# Minibinder variants against a DUF2285 domain-containing protein

Target, a DUF2285 domain-containing protein from Acetobacteraceae: MRPAPRTAHAPRFGSIAAAEPFRSAEEAWLWTMAALIARRDGARVTAGKGEKVRPCEPDDVIKCLDRLYRQRRIDLIHARVMRVWGERGAAPDPRHASERADHAQWREAMNRLEWPLRVKGIVA

Starting binder: NKNKRKLTEDDYYAAYEELYEIAKKYGVSDSDYIDAVIEFIKVAYQGDEDKLEDFLEEAEEKFEKQ

Predicted complex (target, then binder):
């Protein structure tokens, strides 16, 4: 049982301190890919236009992937599946036979990425 | 393409380390390094040693121009 809040007013950090962690590594990864694609395509960034405040930059998520790859905890097949489906903006669908192997690799990659992201407070 | 050498995971890890060292050599930004990591994965999956070597050469040229 979690204690009830003692006050009704905001924490001392206000709304900025209320950055919203991702609910899963999958959500974080898809967000990261979308942000990187927008940056590469030269999309203008307009702060505060209804986008959620996240507790990280896209580069922070990629640094976790980079570390996992260099430690050999993620291999090239994992990374390829993450890139291909990340660019598509959706996980592979295991209901399609042609996507089933990719789905298995995707799930394994997301599982291996989950804990590093939780340690950094990126994923709840 | 039975005449080409089949790349192993060790080959890919070695090439990835080379990309990292090139990025450090020229002091590239995190965003530029990360863009190169994404492209590395795209190129490396093709399994073509020549294309992987071309990628590393092109990456170094790009990083030098910064």
């Amino acid at each position: 049982m979690r204690p009830a809040p003692r006050t009704a007013h905001a924490p001392r950090f206000g709304s900025i301190a209320a950055a919203e962690p991702f609910r899963s590594a999958e959500e974080a990864w898809l967000w990261t890919m979308a942000a990187l694609i927008a940056r590469r395509d030269g999309a203008r960034v307009t702060a505060g236009k209804g986008e959620k405040v996240r507790p990280c930059e896209p580069d922070d998520v990629i640094k976790c992937l980079d570390r996992l790859y260099r430690q050999r905890r993620i291999d090239l097949i994992h990374a390829r599946v993450m890139r291909v489906w990340g660019e598509r903006g959706a996980a592979p669908d295991p209901r399609h036979a042609s996507e089933r192997a990719d789905h298995a690799q995707w799930r394994e990659a997301m599982n291996r990425l989950e804990w590093p992201l939780r340690v950094k407070g990126i994923v709840a | 393409n039975k005449n080409k050498r089949k790349l192993t995971e060790d080959d890919y890890y070695a090439a990835y380390e080379e990309l990292y060292e090139i990025a450090k050599k020229y002091g590239v930004s995190d965003s530029d390094y990360i863009d190169a990591v994404i492209e590395f994965i795209k190129v490396a999956y093709q399994g073509d040693e020549d294309k992987l070597e071309d990628f590393l050469e092109e990456a170094e040229e790009k990083f030098e121009k910064q």

All structures and binding outcomes here are computed predictions; nothing has been measured.

## The helix 1 tyrosines beside target Y69

The first variant carries Y13A. Binder Y13 lies against target Y69 and R72 and hydrogen bonds to the backbone of target I74. The mutation is predicted to impair binding severely. The variant cannot be placed reliably on the target, which suggests that the tyrosine's ring and hydroxyl help anchor the binder. The starting design remains the parent sequence, the best so far and the basis for the next mutation.

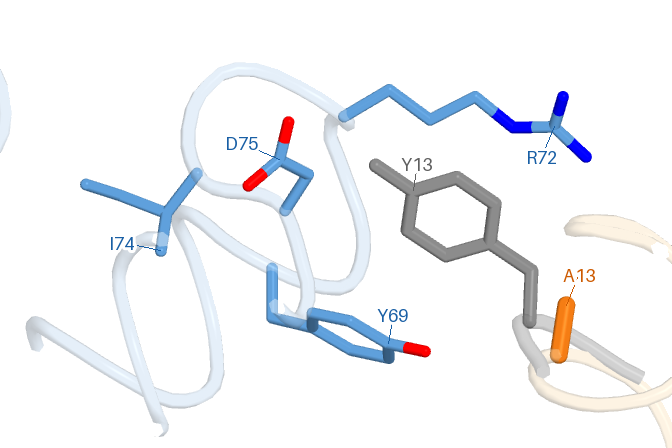
Y13A is shown with the old side chain in gray, the new one in orange, and target Y69, R72, I74 and D75 in blue. In every panel, a dashed line is a polar contact in that particular model; some don't hold up in repeat predictions, and the text doesn't count them.

One helical turn along, Y16M replaces a tyrosine that hydrogen bonds to target D66 and rests against D66, Y69 and R70. The result is a large predicted loss, and Y16 stays. Again no dependable binding arrangement emerges. Flexible methionine probably cannot stand in for a rigid ring with a precisely placed hydroxyl.

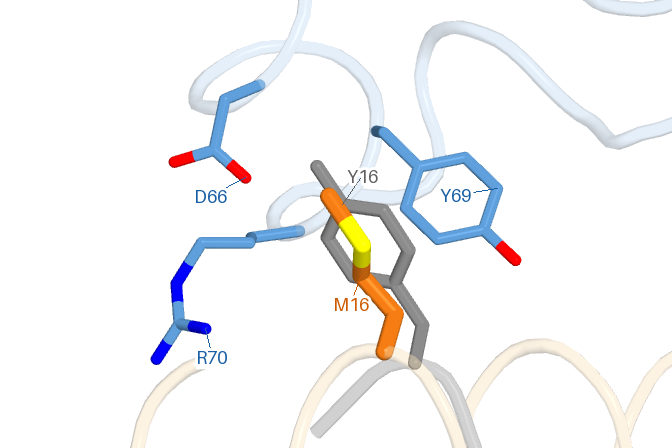
Y16M is shown with target D66, Y69 and R70.

## Helix 2 near target A79 and helix 1 near target R70

In helix 2, Y45E changes a tyrosine that leans on target R80. This variant is a far better predicted binder and becomes the parent sequence. The glutamate keeps the R80 contact and adds a salt bridge to target R83. A negative charge appears to suit these neighboring arginines better than an aromatic ring does.

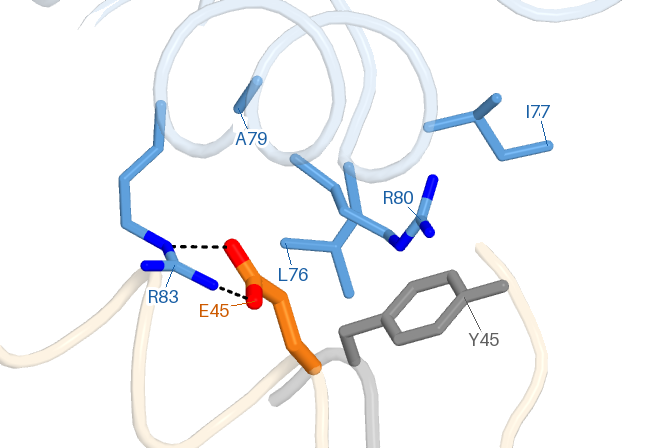
Y45E appears beside target L76, I77, A79, R80 and R83.

I41V shortens a binder side chain that now touches target A79 and R83. Predicted binding is essentially unchanged, so I41 is retained. Valine still reaches A79 but loses R83, and binder I38 loses contact with target L36. Those contacts seem to contribute little.

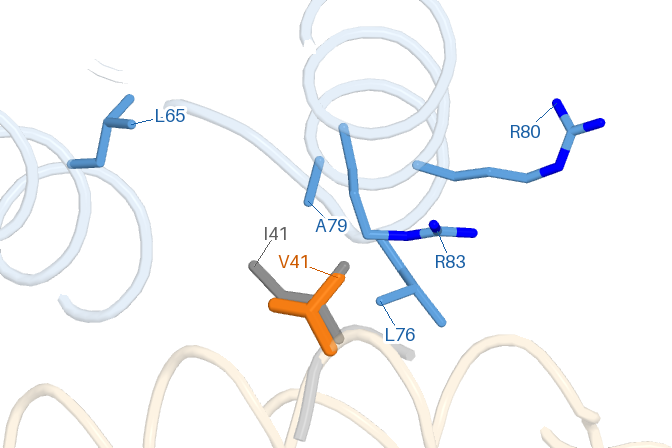
I41V is drawn with target L65, L76, A79, R80 and R83.

Back in helix 1, Y16L puts leucine in place of the tyrosine that meets target D66, Y69 and R70. The variant is a much poorer predicted binder and is set aside. Leucine still touches Y69 and R70, and binder F40 gains contact with Y69, but both the packing and the hydrogen bond with D66 disappear. Nonpolar contact alone is apparently insufficient here.

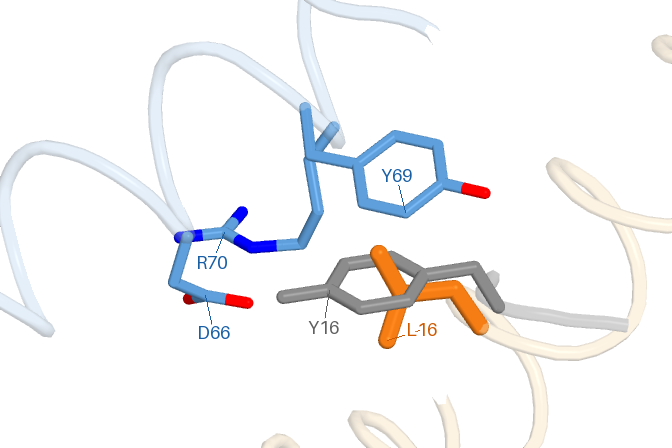
Y16L is shown beside target D66, Y69 and R70.

I41F introduces an aromatic ring where isoleucine contacts target A79 and R83. It is predicted to improve binding and joins Y45E in the parent sequence. Phenylalanine settles against target L65, Y69, L76 and A79, although binder Y13 loses a contact with target D75. The larger side chain probably fills this hydrophobic patch more completely than isoleucine or valine.

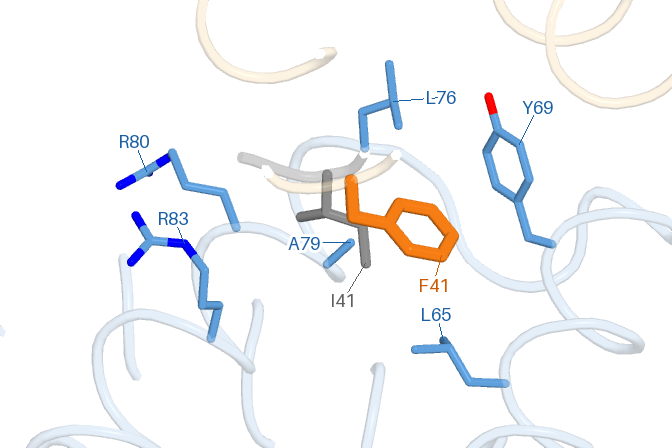
I41F appears among target L65, Y69, L76, A79, R80 and R83.

E17Y alters a binder glutamate that has no consistent partner on the target. The prediction shows neither gain nor loss, and E17 stays. Tyrosine lies along target R70 and hydrogen bonds to its backbone, so the added contacts alone do not explain the result.

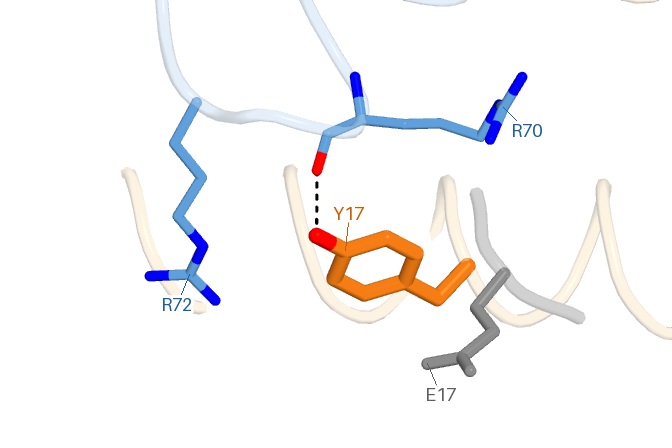
E17Y is drawn with target R70 and R72.

Y16W enlarges the ring that sits against target D66, Y69 and R70. A large predicted loss follows, and the parent sequence keeps its tyrosine. Tryptophan touches the same residues and even hydrogen bonds to D66, while binder F41 loses contact with target Y69. These contacts hardly account for so large an effect. Together with the methionine and leucine variants, the result suggests that the site needs tyrosine's particular shape as well as its hydrogen bond.

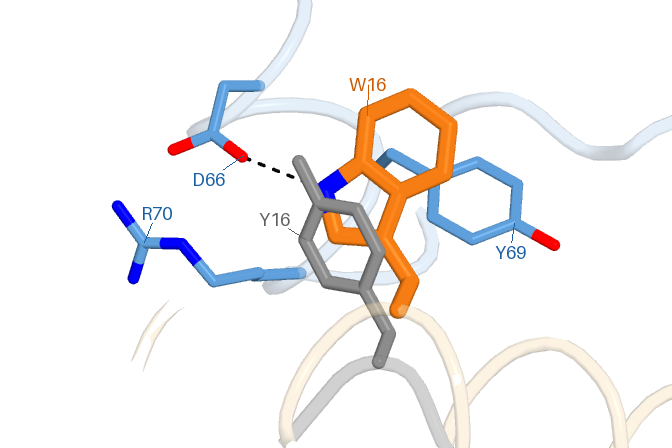
Y16W is shown against target D66, Y69 and R70.

## The charged patch at target D59 and the flanks of helix 1

I34S exchanges a hydrophobic side chain, in contact with target D59, I62 and K63, for a small polar one. The variant is a better predicted binder, and the mutation is carried forward with Y45E and I41F. Serine hydrogen bonds to D59 and still touches I62.

Other contacts shift too. Binder D30 moves its packing from target K63 to D59, a hydrogen bond from binder S31 to target R39 replaces a salt bridge from binder D35, and binder E17 gains a salt bridge to target R70. A hydroxyl probably suits these charged surroundings better than isoleucine, though the wider rearrangement may also contribute.

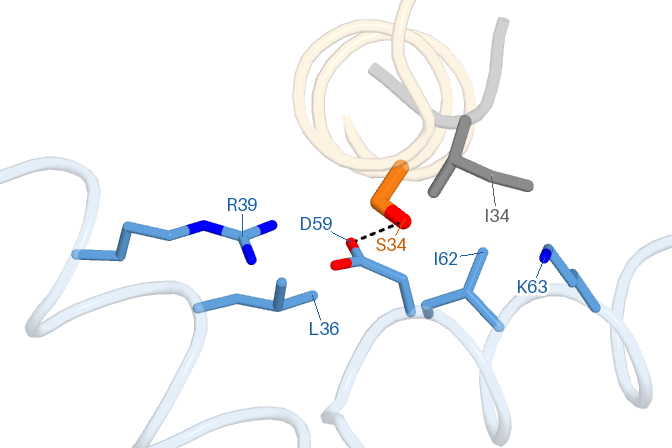
I34S appears with target L36, R39, D59, I62 and K63.

E17D shortens the binder glutamate that now pairs with target R70. Predicted binding holds steady, and the parent sequence is kept. Aspartate only grazes R70, implying that this salt bridge is dispensable.

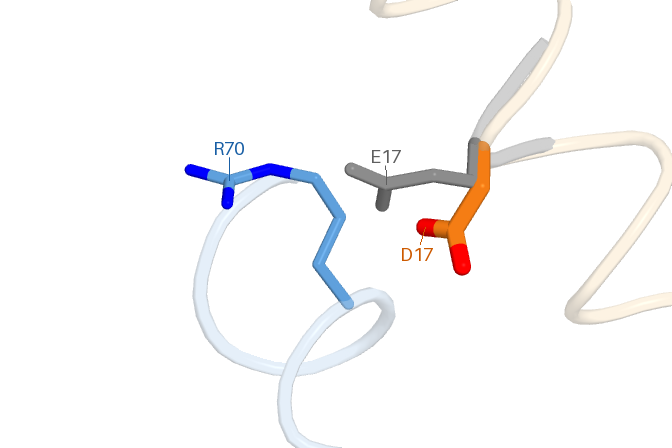
E17D is drawn beside target R70.

Y12F removes the hydroxyl from a tyrosine resting on target L76. The variant is a comparable predicted binder and is not adopted. Phenylalanine makes the same contact, so the ring is probably what serves here.

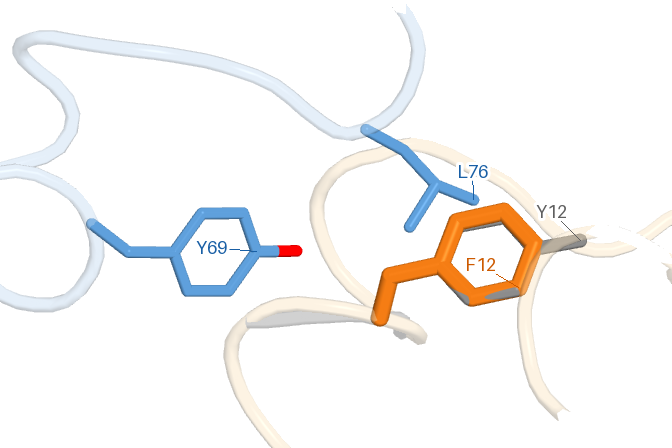
Y12F is shown with target Y69 and L76.

D10P replaces an aspartate that forms a salt bridge with target R72. There is no clear change in predicted binding, and D10 remains. Proline makes no lasting target contact, but binder E9 now touches target D75 and hydrogen bonds to the backbone of target L76. These interactions may offset the missing bridge, and proline is often tolerated near the start of a helix.

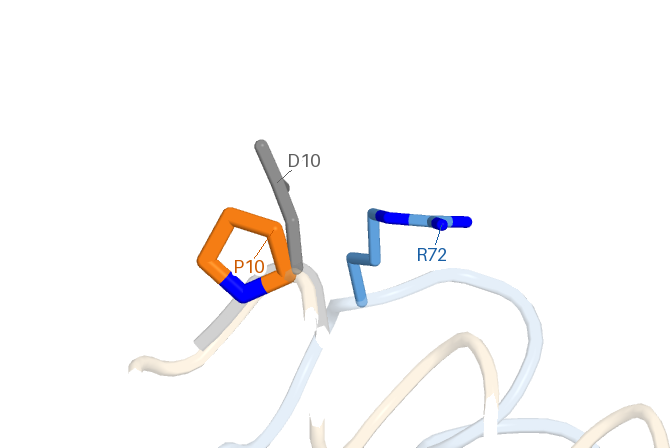
D10P appears next to target R72.

## Helix 2 from target R39 to R83, and the tip of helix 1

Y33R changes a binder tyrosine that packs against target D66 and hydrogen bonds to it. The mutation is predicted to be neutral and is left out. Arginine forms a salt bridge with D66, apparently an even trade for the tyrosine's interactions.

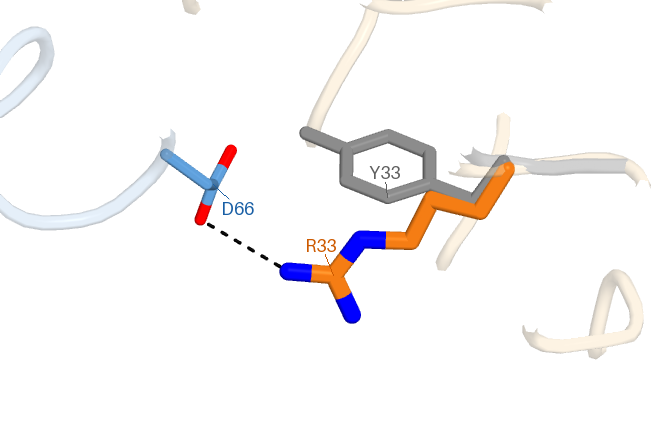
Y33R is drawn with target D66.

S31A removes the hydroxyl that hydrogen bonds to target R39. Predicted binding stays about level, so the parent sequence keeps serine. Alanine only brushes target R39 and D59, suggesting that this hydrogen bond adds little.

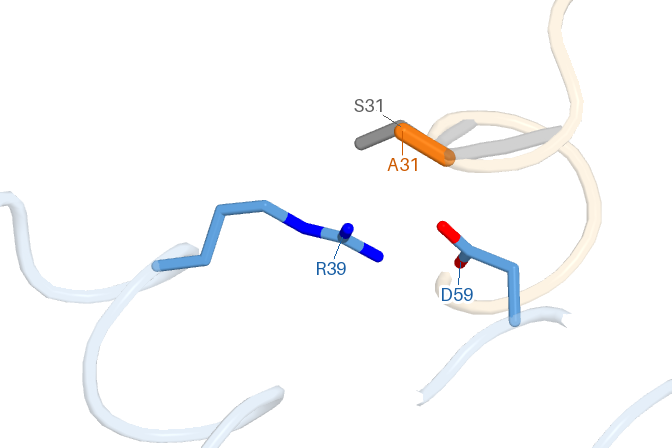
S31A is shown near target R39 and D59.

K42D reverses the charge of a binder lysine lying against target R83. The variant is predicted to bind about as well as the parent sequence, which stands. Aspartate keeps the contact and forms a salt bridge with R83. The contacts leave unexplained why a bridge to this arginine accompanies a predicted gain at position 45 but none here.

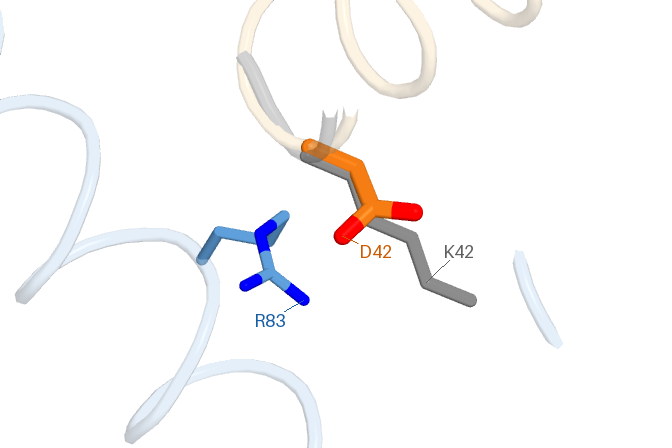
K42D appears beside target R83.

Y33K substitutes lysine for the helix 2 tyrosine that hydrogen bonds to target D66. Neither a predicted gain nor a loss results, and Y33 stays. Lysine forms a salt bridge with D66, while binder I38 gains contact with target I62. As with arginine, a positive partner for D66 seems an adequate substitute.

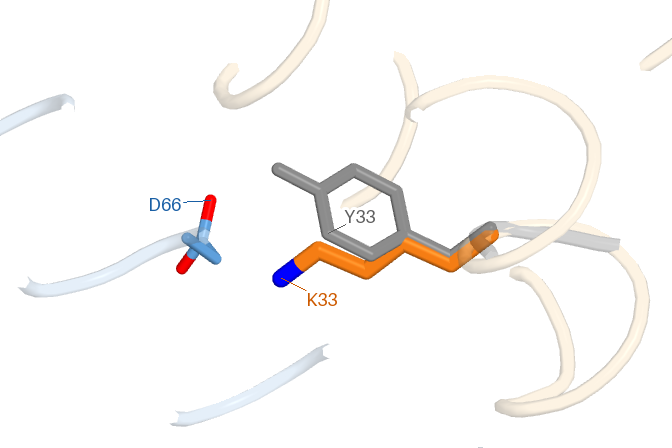
Y33K is shown with target D66.

F41G strips away the ring that contacts target Y69, L76 and A79. This is predicted to impair binding greatly, and F41 is retained. Glycine makes only glancing contact with target R83, and binder I38 loses its contact with that arginine. Binder K42 gains a salt bridge to target E87 but also approaches the like charge of target R40. Leaving the hydrophobic patch uncovered is the likely cost, since even valine reaches A79.

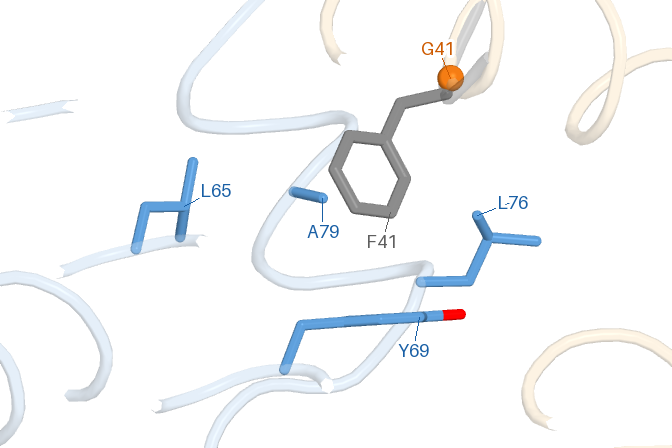
F41G is drawn among target L65, Y69, L76 and A79.

At the tip of helix 1, E9L replaces a glutamate that scarcely reaches target D75 and L76. Predicted binding is much the same, and the mutation is not kept. Leucine's contact is just as faint, so this position is probably too peripheral to matter much.

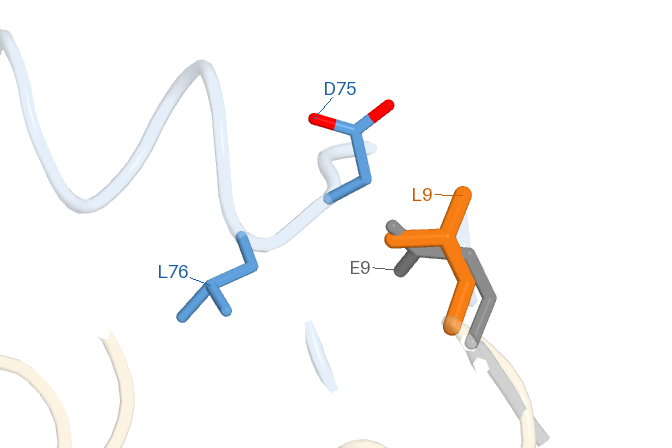
E9L appears with target D75 and L76.

## The interface as a whole

The best design combines I34S, I41F and Y45E and is a far better predicted binder than the starting design, with a confidently modelled interface.

Final binder: NKNKRKLTEDDYYAAYEELYEIAKKYGVSDSDYSDAVIEFFKVAEQGDEDKLEDFLEEAEEKFEKQ

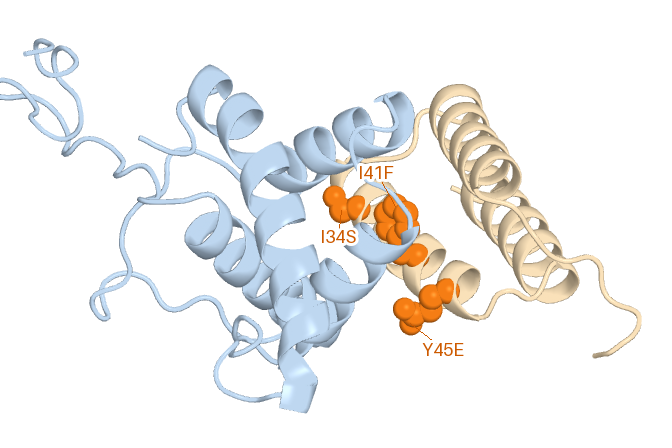
The final complex is shown with the target in pale blue, the binder in pale orange, and the side chains changed by I34S, I41F and Y45E as orange spheres.

On helix 1, the predictions favor tyrosines at binder positions 13 and 16, with their rings against target Y69 and their hydrogen bonds to the target's I74 backbone and D66, respectively. On helix 2, they favor a small polar residue at 34 beside target D59, a large hydrophobic ring at 41 against target Y69, L76 and A79, and an acidic side chain at 45 facing target R80 and R83.

Other binder positions allow more choice. Tyrosine, arginine and lysine serve about equally at 33 as partners for target D66, and the substitutions tried at 9, 10, 12, 17, 31 and 42 make little predicted difference, even when they add a hydrogen bond or salt bridge. The changes to avoid, by these predictions, are cutting position 13 down to alanine or position 41 to glycine, and replacing Y16, even with a larger aromatic residue that preserves its contacts.